# Designing a helical binder for an Arsenophonus phage regulator

How does a protein grip a surface whose charged side chains are already comfortable in water? This site, on a phage transcriptional regulator from Arsenophonus, mixes arginines, glutamates, a lysine and a histidine with methionine, leucine and tyrosine. A binder has to compensate for the water it strips from the polar groups while fitting around the nonpolar ones.

Target sequence: MIQPRKYRTTFRHLKAGMSVLHNEEMLKIVKLRKREMTEKGLMYHFDVIGGNGILIGESGTRIYTPKNC

Starting 94-residue minibinder: SEAEAKRIVARTTAAMFAFWDRVMEAKEEKGVDALAVMREARRERREFKRELKRAKKALKGRPKELKRLKRIEKNFDRNFNDDMDDLRDLAAAQ

Backbone model:
């Protein structure tokens, strides 16, 4: 079972250098490319290492951070 | 005009971005001092809400742009309340 609040954050709190587990892939945040207000909400676009190089999600969406210092 | 109305929406959006930038800076500066972060966030919220109120007034008669502002406000309020809830939990654990 995954530890809830201690290991999760939201897209708006992601910073360069953080690692996240998204869709069963470990990604490393490089930078915030842009924010965009849409009908789905405030979307955060990150450049990442891993996956297809981009991570996008709504500002309040929770995302897993299992690797913290 | 339509161009001015679009500029007002863009300015309000940019103000919301600036709000979140300042809140994240406060969290970094103040670290685990949840109450200090909450005080700074509430102060910044008041400034953003004043900007939003001015934008709504300027957009009277522009329902499409007012709908965009209301969407911005709804998103802002939800995310702000979530952050305050998380900060209250942190403060209670200290």
């Amino acid at each position: 079972m995954i530890q809830p609040r201690k290991y999760r954050t939201t897209f708006r709190h992601l910073k360069a250098g953080m690692s996240v587990l998204h869709n069963e892939e470990m990604l490393k945040i490089v930078k915030l490319r842009k924010r965009e207000m849409t009908e789905k909400g405030l979307m955060y676009h990150f450049d990442v290492i891993g996956g297809n190089g981009i991570l996008i999600g709504e500002s309040g969406t929770r995302i897993y951070t299992p690797k913290n210092c | 005009s339509e161009a001015e109305a679009k500029r007002i929406v863009a300015r309000t959006t940019a103000a919301m971005f600036a709000f979140w930038d300042r809140v994240m800076e406060a969290k970094e500066e103040k670290g685990v001092d949840a109450l200090a972060v909450m005080r700074e966030a509430r102060r910044e919220r008041r400034e953003f809400k004043r900007e939003l109120k001015r934008a709504k007034k300027a957009l009277k008669g522009r329902p499409k742009e007012l709908k965009r502002l209301k969407r911005i406000e709804k998103n802002f309020d939800r995310n702000f309340n979530d952050d305050m809830d998380d900060l209250r939990d942190l403060a209670a654990a200290q």

Every structure and every effect on binding described here comes from computation rather than experiment.

In the binder's first helix, Phe17 and Asp21 meet target Arg35, while Trp20 and Met24 rest against target Arg12. The third helix runs past target Met37 and Glu58 and brings binder Asn79 and Asp83 to that same Arg12. This is our initial working design, and each mutant is made from, and compared with, the working design of the moment.

## Asp21Glu + Asn79Trp + Asp83Ile

Problem: Suppose these changes enter the binder. What happens to its binding?

Solution: It probably weakens greatly. Binder Asp21 and Asp83 form salt bridges with target Arg35 and Arg12 respectively, and Asn79 hydrogen-bonds to target Arg12 and Ser59. The mutant cannot be placed reliably, but replacing two of an arginine's polar partners with hydrophobic groups is a plausible cost.

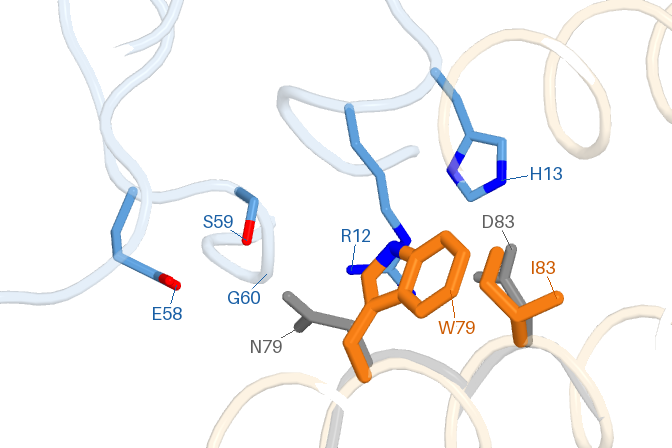
Asn79Trp + Asp83Ile overlaid on the earlier pose, with old side chains gray, new ones orange, and target residues, including Arg12, His13 and Ser59, blue. Each close-up shows one of several predicted models, with close polar atoms joined by dashes; a bond that most other predictions lack is treated as absent in the text.

## Phe17Arg + Arg71Ile

Problem: Say what this pair does to the interaction.

Solution: It is predicted to loosen it. Binder Phe17 lies against target Arg35 and Leu42, and binder Arg71 against target Met37 and Glu39. The new contacts are uncertain, though an arginine at 17 might repel target Arg35.

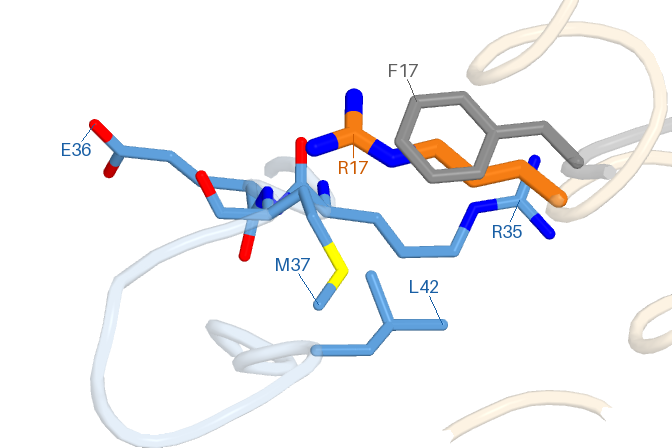
Phe17Arg overlaid on the earlier pose, beside target Arg35 and Leu42.

## Phe17Met + Trp20Phe + Asp83Val

Problem: Does this mutant become less sticky toward the target?

Solution: Yes, far less sticky in the prediction, with no dependable bound arrangement. The binder rings touching target Arg35 and Arg12 are both replaced, and valine cannot reproduce Asp83's bonds to target Arg12 and His13. Any of these could contribute.

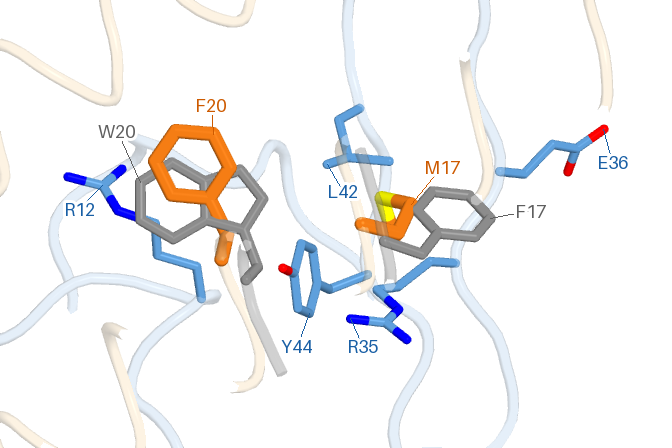
Phe17Met + Trp20Phe overlaid on the earlier pose, near target Arg12, Arg35 and Leu42.

## Arg71Ile + Asp83Trp

Problem: What is the expected affinity change for this mutant?

Solution: A large decrease. Isoleucine shortens the binder's reach toward target Met37 and Glu39, and tryptophan removes a charge partner of target Arg12. The geometry is unresolved, but every mutant lacking Asp83 has fared badly, suggesting that its carboxylate matters.

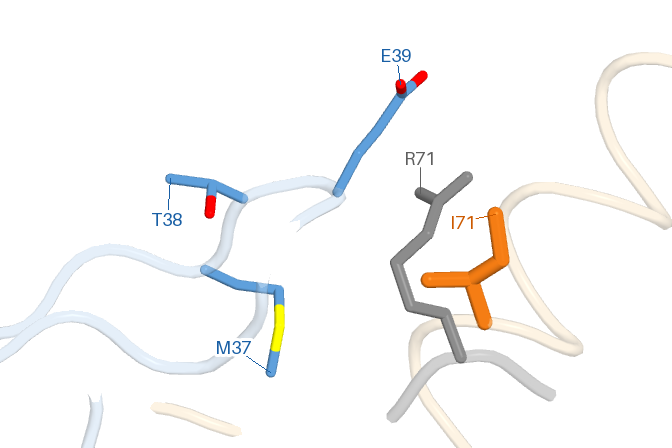
Arg71Ile beside target Met37, Thr38 and Glu39.

## Phe17Leu + Asn75Gln

Problem: Suppose we introduce this pair. How does binding respond?

Solution: It likely improves, and both changes join the working design. Binder Leu17 still touches target Arg35 and Leu42, although a backbone hydrogen bond goes. Binder Gln75 keeps the hydrogen bond to target Glu58 and lies against target Gly41 and Leu42 instead of Met37. Its extra methylene may improve the fit, but either change could be responsible.

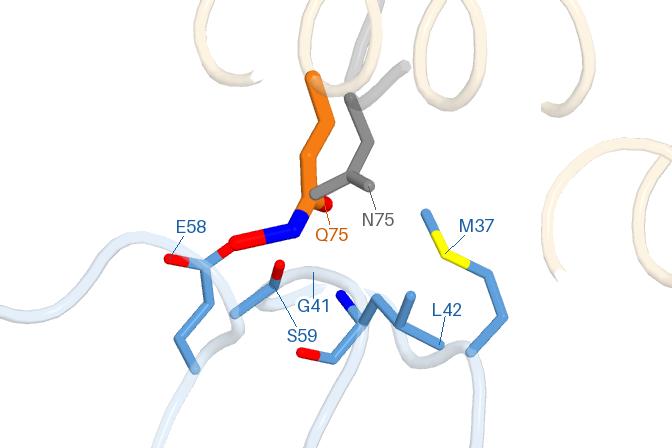
Asn75Gln among target Met37, Gly41, Leu42 and Glu58.

## Asp21Lys + Asn79Gln + Asp82Tyr

Problem: Say how these changes affect the interaction.

Solution: The modelled interaction loosens sharply, leaving no trustworthy pose. Lysine reverses the charge that pairs with target Arg35, inviting repulsion. Glutamine lengthens the amide side chain bonded to target Arg12 and Ser59, while tyrosine adds bulk where binder Asp82 only grazes that arginine.

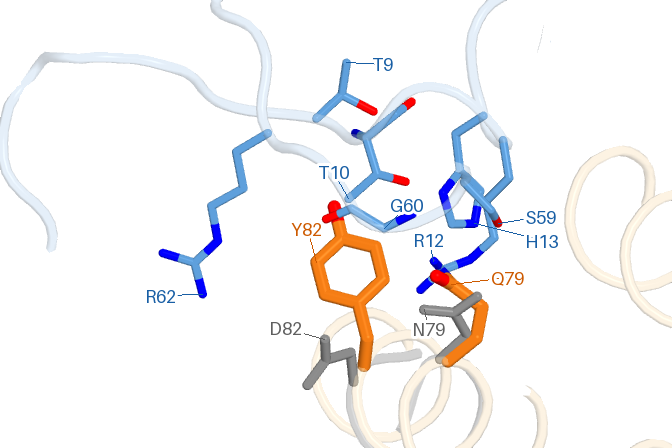
Asn79Gln + Asp82Tyr overlaid on the earlier pose, near target Arg12, His13 and Ser59.

## Leu17Ile + Glu28Gly + Ile72Val

Problem: Can you tell whether this binder is less sticky?

Solution: It is predicted to be much less sticky, and its placement is unclear. Glycine gives up the salt bridge to target Lys15 and may destabilize the helix. The other changes reshape nonpolar contacts with target Arg35, Leu42 and Met37.

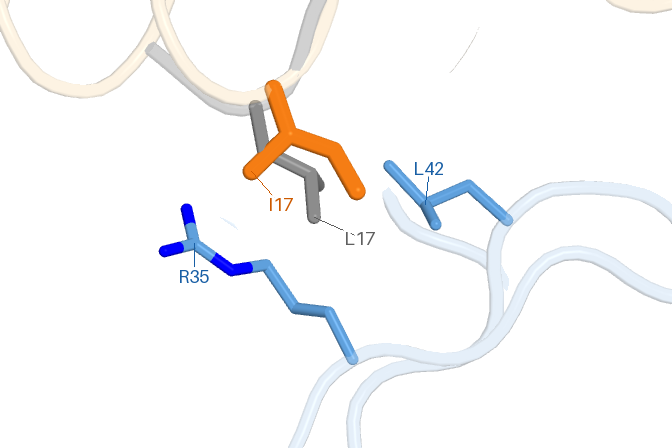
Leu17Ile beside target Arg35 and Leu42.

## Thr13Ile + Trp20Glu + Ala26Lys

Problem: What affinity change should we expect here?

Solution: A predicted increase, so all three are carried forward. Binder Trp20 leans on target Arg12, whereas Glu20 forms a salt bridge with target Arg35 and a hydrogen bond with target Tyr44. Binder Ile13 settles against target Met37, which threonine hardly reaches, and binder Lys26 makes no lasting contact.

Elsewhere, binder Asp82 gains a salt bridge to target Arg12, while binder Asn79 loses hydrogen bonding. Better charge pairing and nonpolar coverage may together outweigh that loss.

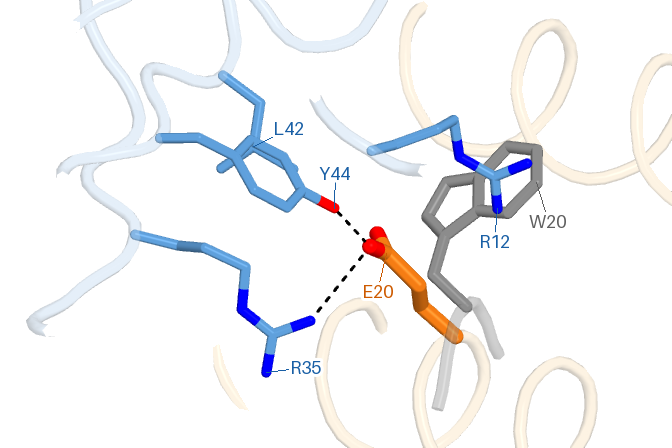
Trp20Glu among target Arg12, Arg35 and Tyr44.

## Asp82Ala + Asp83Trp + Asp86Gln

Problem: Suppose these three aspartates are replaced. What happens to binding?

Solution: It probably becomes far weaker. Binder Ala82 touches target Arg12, Trp83 touches target His13, and Gln86 keeps a hydrogen bond to that histidine. However, the salt bridges from 82 and 83 to target Arg12 vanish, and simple contact appears to be a poor substitute.

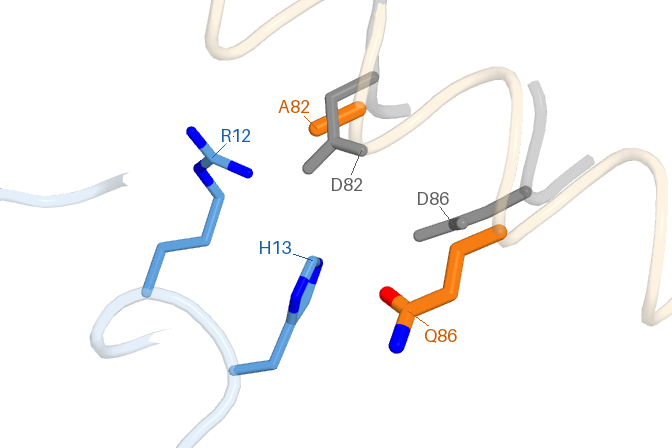
Asp82Ala + Asp86Gln beside target Arg12 and His13.

## Leu17Gln + Glu20Trp + Gln75Tyr

Problem: Say what this trio does to the interaction.

Solution: It greatly loosens the computed interaction, and the binder shifts. Its Gln17 bonds to the target backbone at Arg35 and Met37, Trp20 covers target Arg35, Met37 and Leu42, and Tyr75 moves to target Glu39, Lys40 and Gly41. These contacts apparently cannot repay the lost salt bridges from binder positions 20 and 21 to target Arg35, or Gln75's hydrogen bonds to target Leu42 and Ser59.

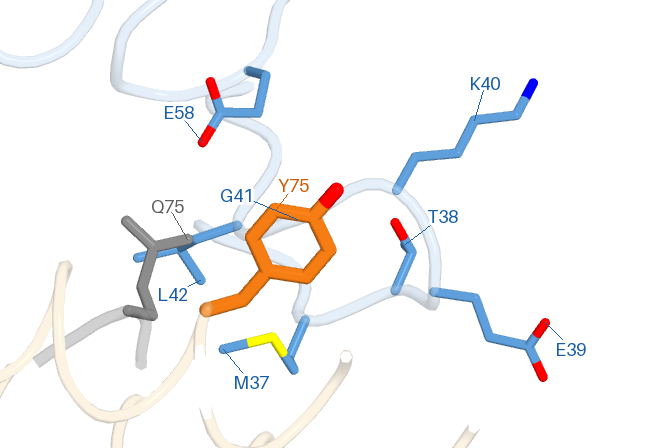
Gln75Tyr near target Glu39, Lys40, Gly41 and Leu42.

## Glu20Phe + Lys27Leu + Asn79Glu

Problem: With these changes, does the binder become less sticky?

Solution: Yes, much less, as modelled. Binder Phe20 trades bonds with target Arg35 and Tyr44 for contact with target Arg12. Binder Glu79 pairs with that arginine but sits near negative target Glu58, and binder Asp82 loses its salt bridge. Lys27Leu removes a positive charge near target Arg12, evidently without compensating.

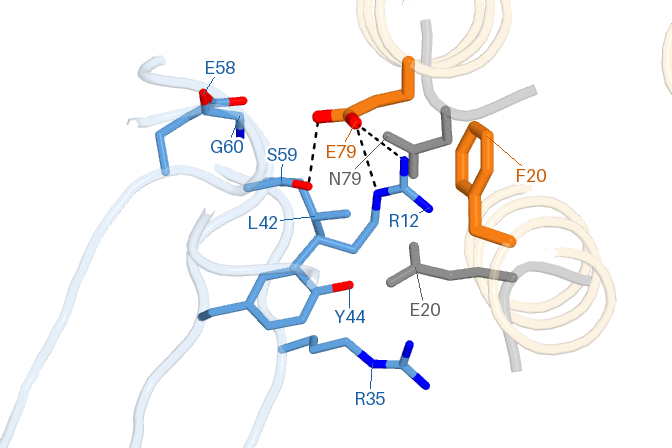
Asn79Glu + Glu20Phe among target Arg12, Arg35, Tyr44 and Glu58.

## Asp21Glu + Arg78Pro + Asp86Pro

Problem: What is the expected effect on affinity?

Solution: A steep predicted drop, with no reliable complex to inspect. Proline cannot supply binder Arg78's salt bridge to target Glu58 or Asp86's hydrogen bond to target His13. Lacking a backbone amide hydrogen, it may also disrupt the third helix. The effect of a longer acid beside target Arg35 cannot be separated out.

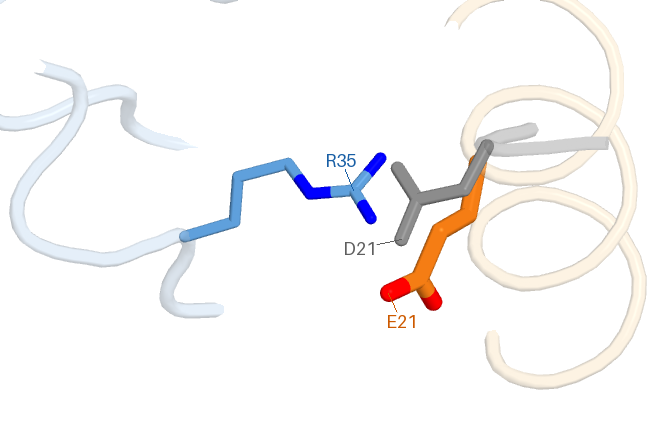
Asp21Glu beside target Arg35.

## Leu17Tyr + Glu20Leu + Gln75Trp

Problem: Suppose the binder takes these changes. How does it bind?

Solution: Probably far more weakly. Leucine cannot make binder Glu20's bonds to target Arg35 and Tyr44, and two large rings replace side chains already touching target Leu42. Crowding is plausible, although the structure is too uncertain to show it.

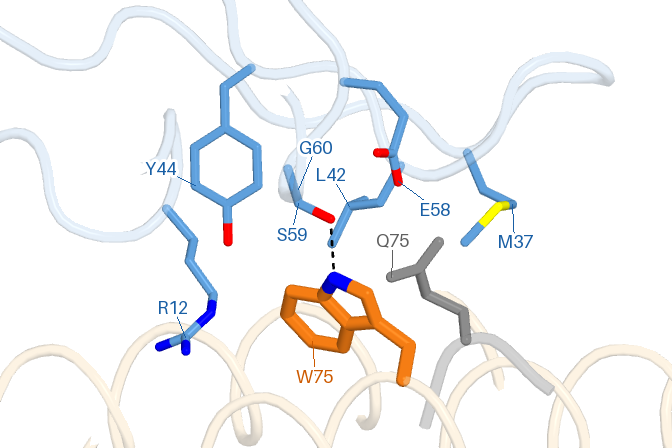
Gln75Trp among target Met37, Leu42 and Ser59.

## Met24Lys + Ile72Val + Arg78Val

Problem: Say what these changes do to the interaction.

Solution: They tighten the predicted interaction, and this mutant becomes the working design. Binder Met24 rests against target His13, whereas Lys24 hydrogen-bonds to the backbone of target Arg12. Position 72 still only brushes target Met37, and Val78 gives up the salt bridge to target Glu58.

Meanwhile, binder Met16 meets target Leu42, and binder Lys27 no longer sits close to target Arg12. These gains may offset the lost bridge. Notice that a positive side chain can find a backbone partner even beside an arginine.

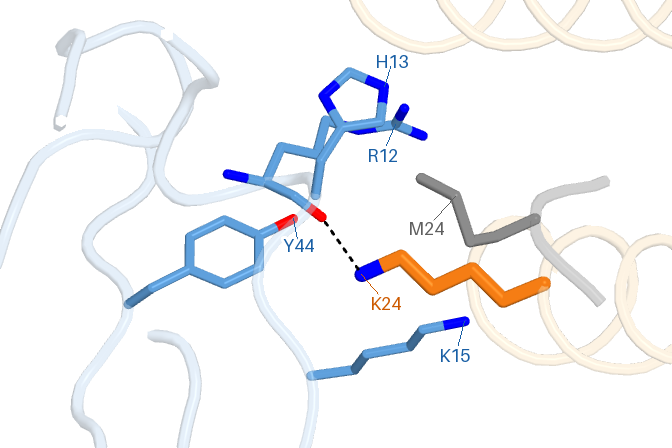
Met24Lys near target Arg12, His13 and Lys15.

## Asn79Trp + Asp82Asn + Asp86Tyr

Problem: Is this mutant less sticky toward the target?

Solution: Yes, it is computed to be far less sticky, with no settled position. The original three side chains bond to target Arg12, His13 or both. Neutralizing one and swapping two for bulky rings probably dismantles that network.

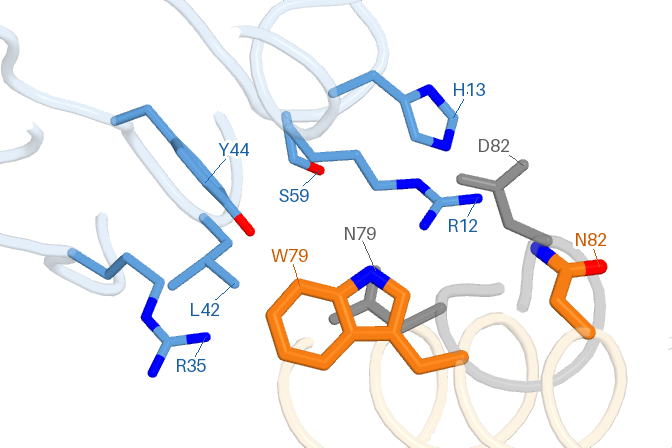
Asn79Trp + Asp82Asn near target Arg12, His13 and Ser59.

## Lys24Asn + Asp83Val

Problem: What affinity change is expected from this pair?

Solution: A predicted decrease. The shorter binder Asn24 loses the hydrogen bond to target Arg12's backbone, and Val83 offers a glancing touch in place of a salt bridge. Binder Asn79 also loses its hydrogen bond there, so a poorer hold on this arginine is the likely cause.

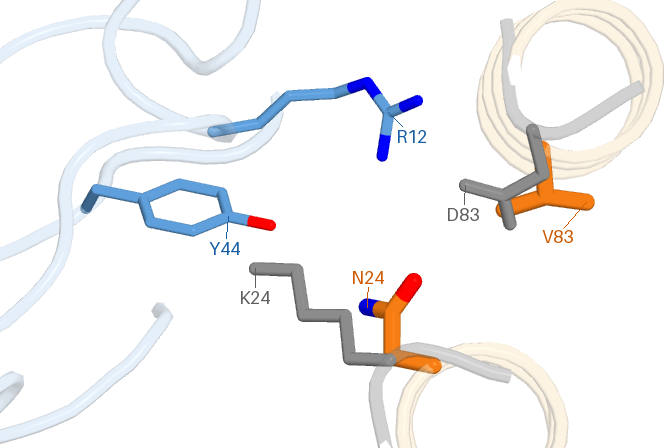
Lys24Asn + Asp83Val near target Arg12 and Tyr44.

## Asp21Met + Lys24Leu + Asp86Tyr

Problem: Suppose these side chains are introduced. What happens to binding?

Solution: It likely weakens severely. Methionine cannot form a salt bridge with target Arg35, leucine's side chain cannot bond to target Arg12's backbone, and tyrosine replaces a compact partner of target His13. Where the new groups sit remains unknown.

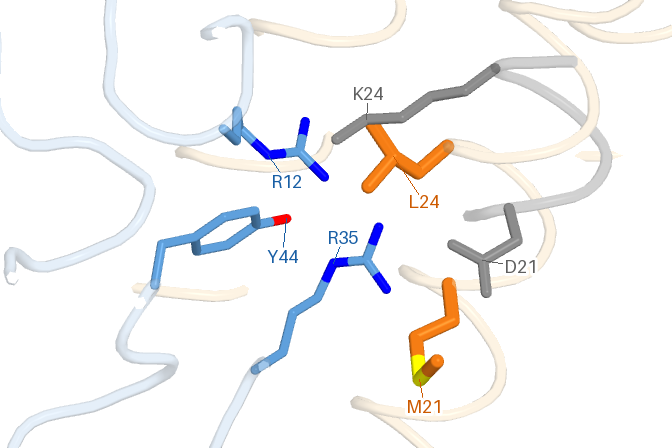
Lys24Leu + Asp21Met near target Arg12, Arg35 and Tyr44.

## Lys24Thr + Asp83Tyr

Problem: Say how this pair alters the interaction.

Solution: It is predicted to loosen it greatly. Binder Thr24 scarcely reaches target Lys15, and Tyr83 only skims target Arg12. The backbone hydrogen bond and one salt bridge to that arginine disappear, as does binder Asp82's bond to target His13. Hydroxyl groups seem unable to stand in for this charged pair.

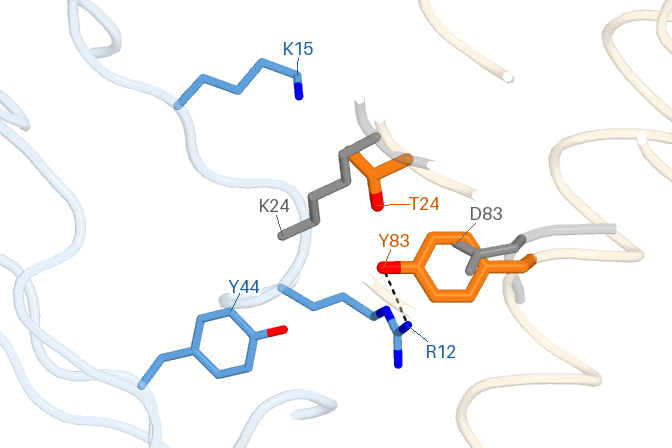
Lys24Thr + Asp83Tyr near target Arg12, Lys15 and Tyr44.

## Ile13Lys + Asn79Leu

Problem: Do these changes make the binder less sticky?

Solution: Yes, far less by prediction, and no convincing pose emerges. Lysine puts a charge where binder Ile13 covers target Met37, while leucine removes the amide bonded to target Arg12. Each plausibly mismatches its surroundings.

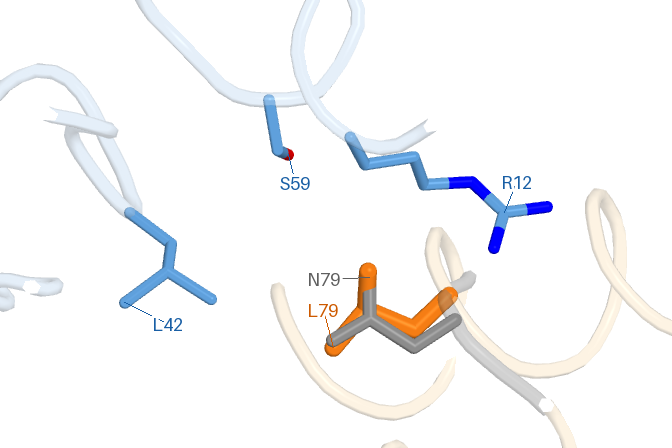
Asn79Leu among target Arg12, Leu42 and Ser59.

## What this target wants from a binder

The best design carries Thr13Ile + Phe17Leu + Trp20Glu + Met24Lys + Ala26Lys + Ile72Val + Asn75Gln + Arg78Val. Its interface is confidently modelled, and it is predicted to bind far better than the starting design.

Final sequence: SEAEAKRIVARTIAAMLAFEDRVKEKKEEKGVDALAVMREARRERREFKRELKRAKKALKGRPKELKRLKRVEKQFDVNFNDDMDDLRDLAAAQ

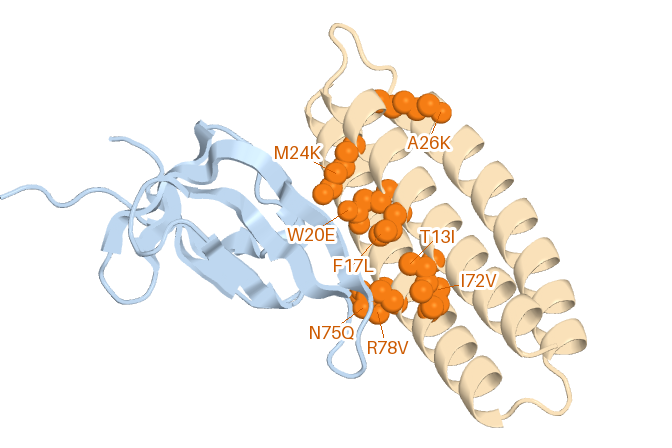
The final complex, with the target pale blue, the binder pale orange, and side chains that differ from the start as orange spheres.

Because the changes come in groups, each position's role is an inference. The predictions favor acids facing the target's positive residues: binder Glu20 and Asp21 at target Arg35, binder Glu20, Asp82 and Asp83 at target Arg12, and binder Glu28 at target Lys15. They also favor hydrogen-bonding groups of suitable reach, with binder Lys24 and Asn79 at target Arg12, Asp86 at target His13, and Gln75 at target Ser59 and the Leu42 backbone. Medium-sized nonpolar side chains at binder positions 13, 16 and 17 cover target Met37 and Leu42.

The predictions argue against trading the polar network around the two arginines for aromatic or aliphatic groups, placing positive charges at binder positions 13, 17 or 21, adding large rings at 75, and putting proline or glycine into the contacting helices.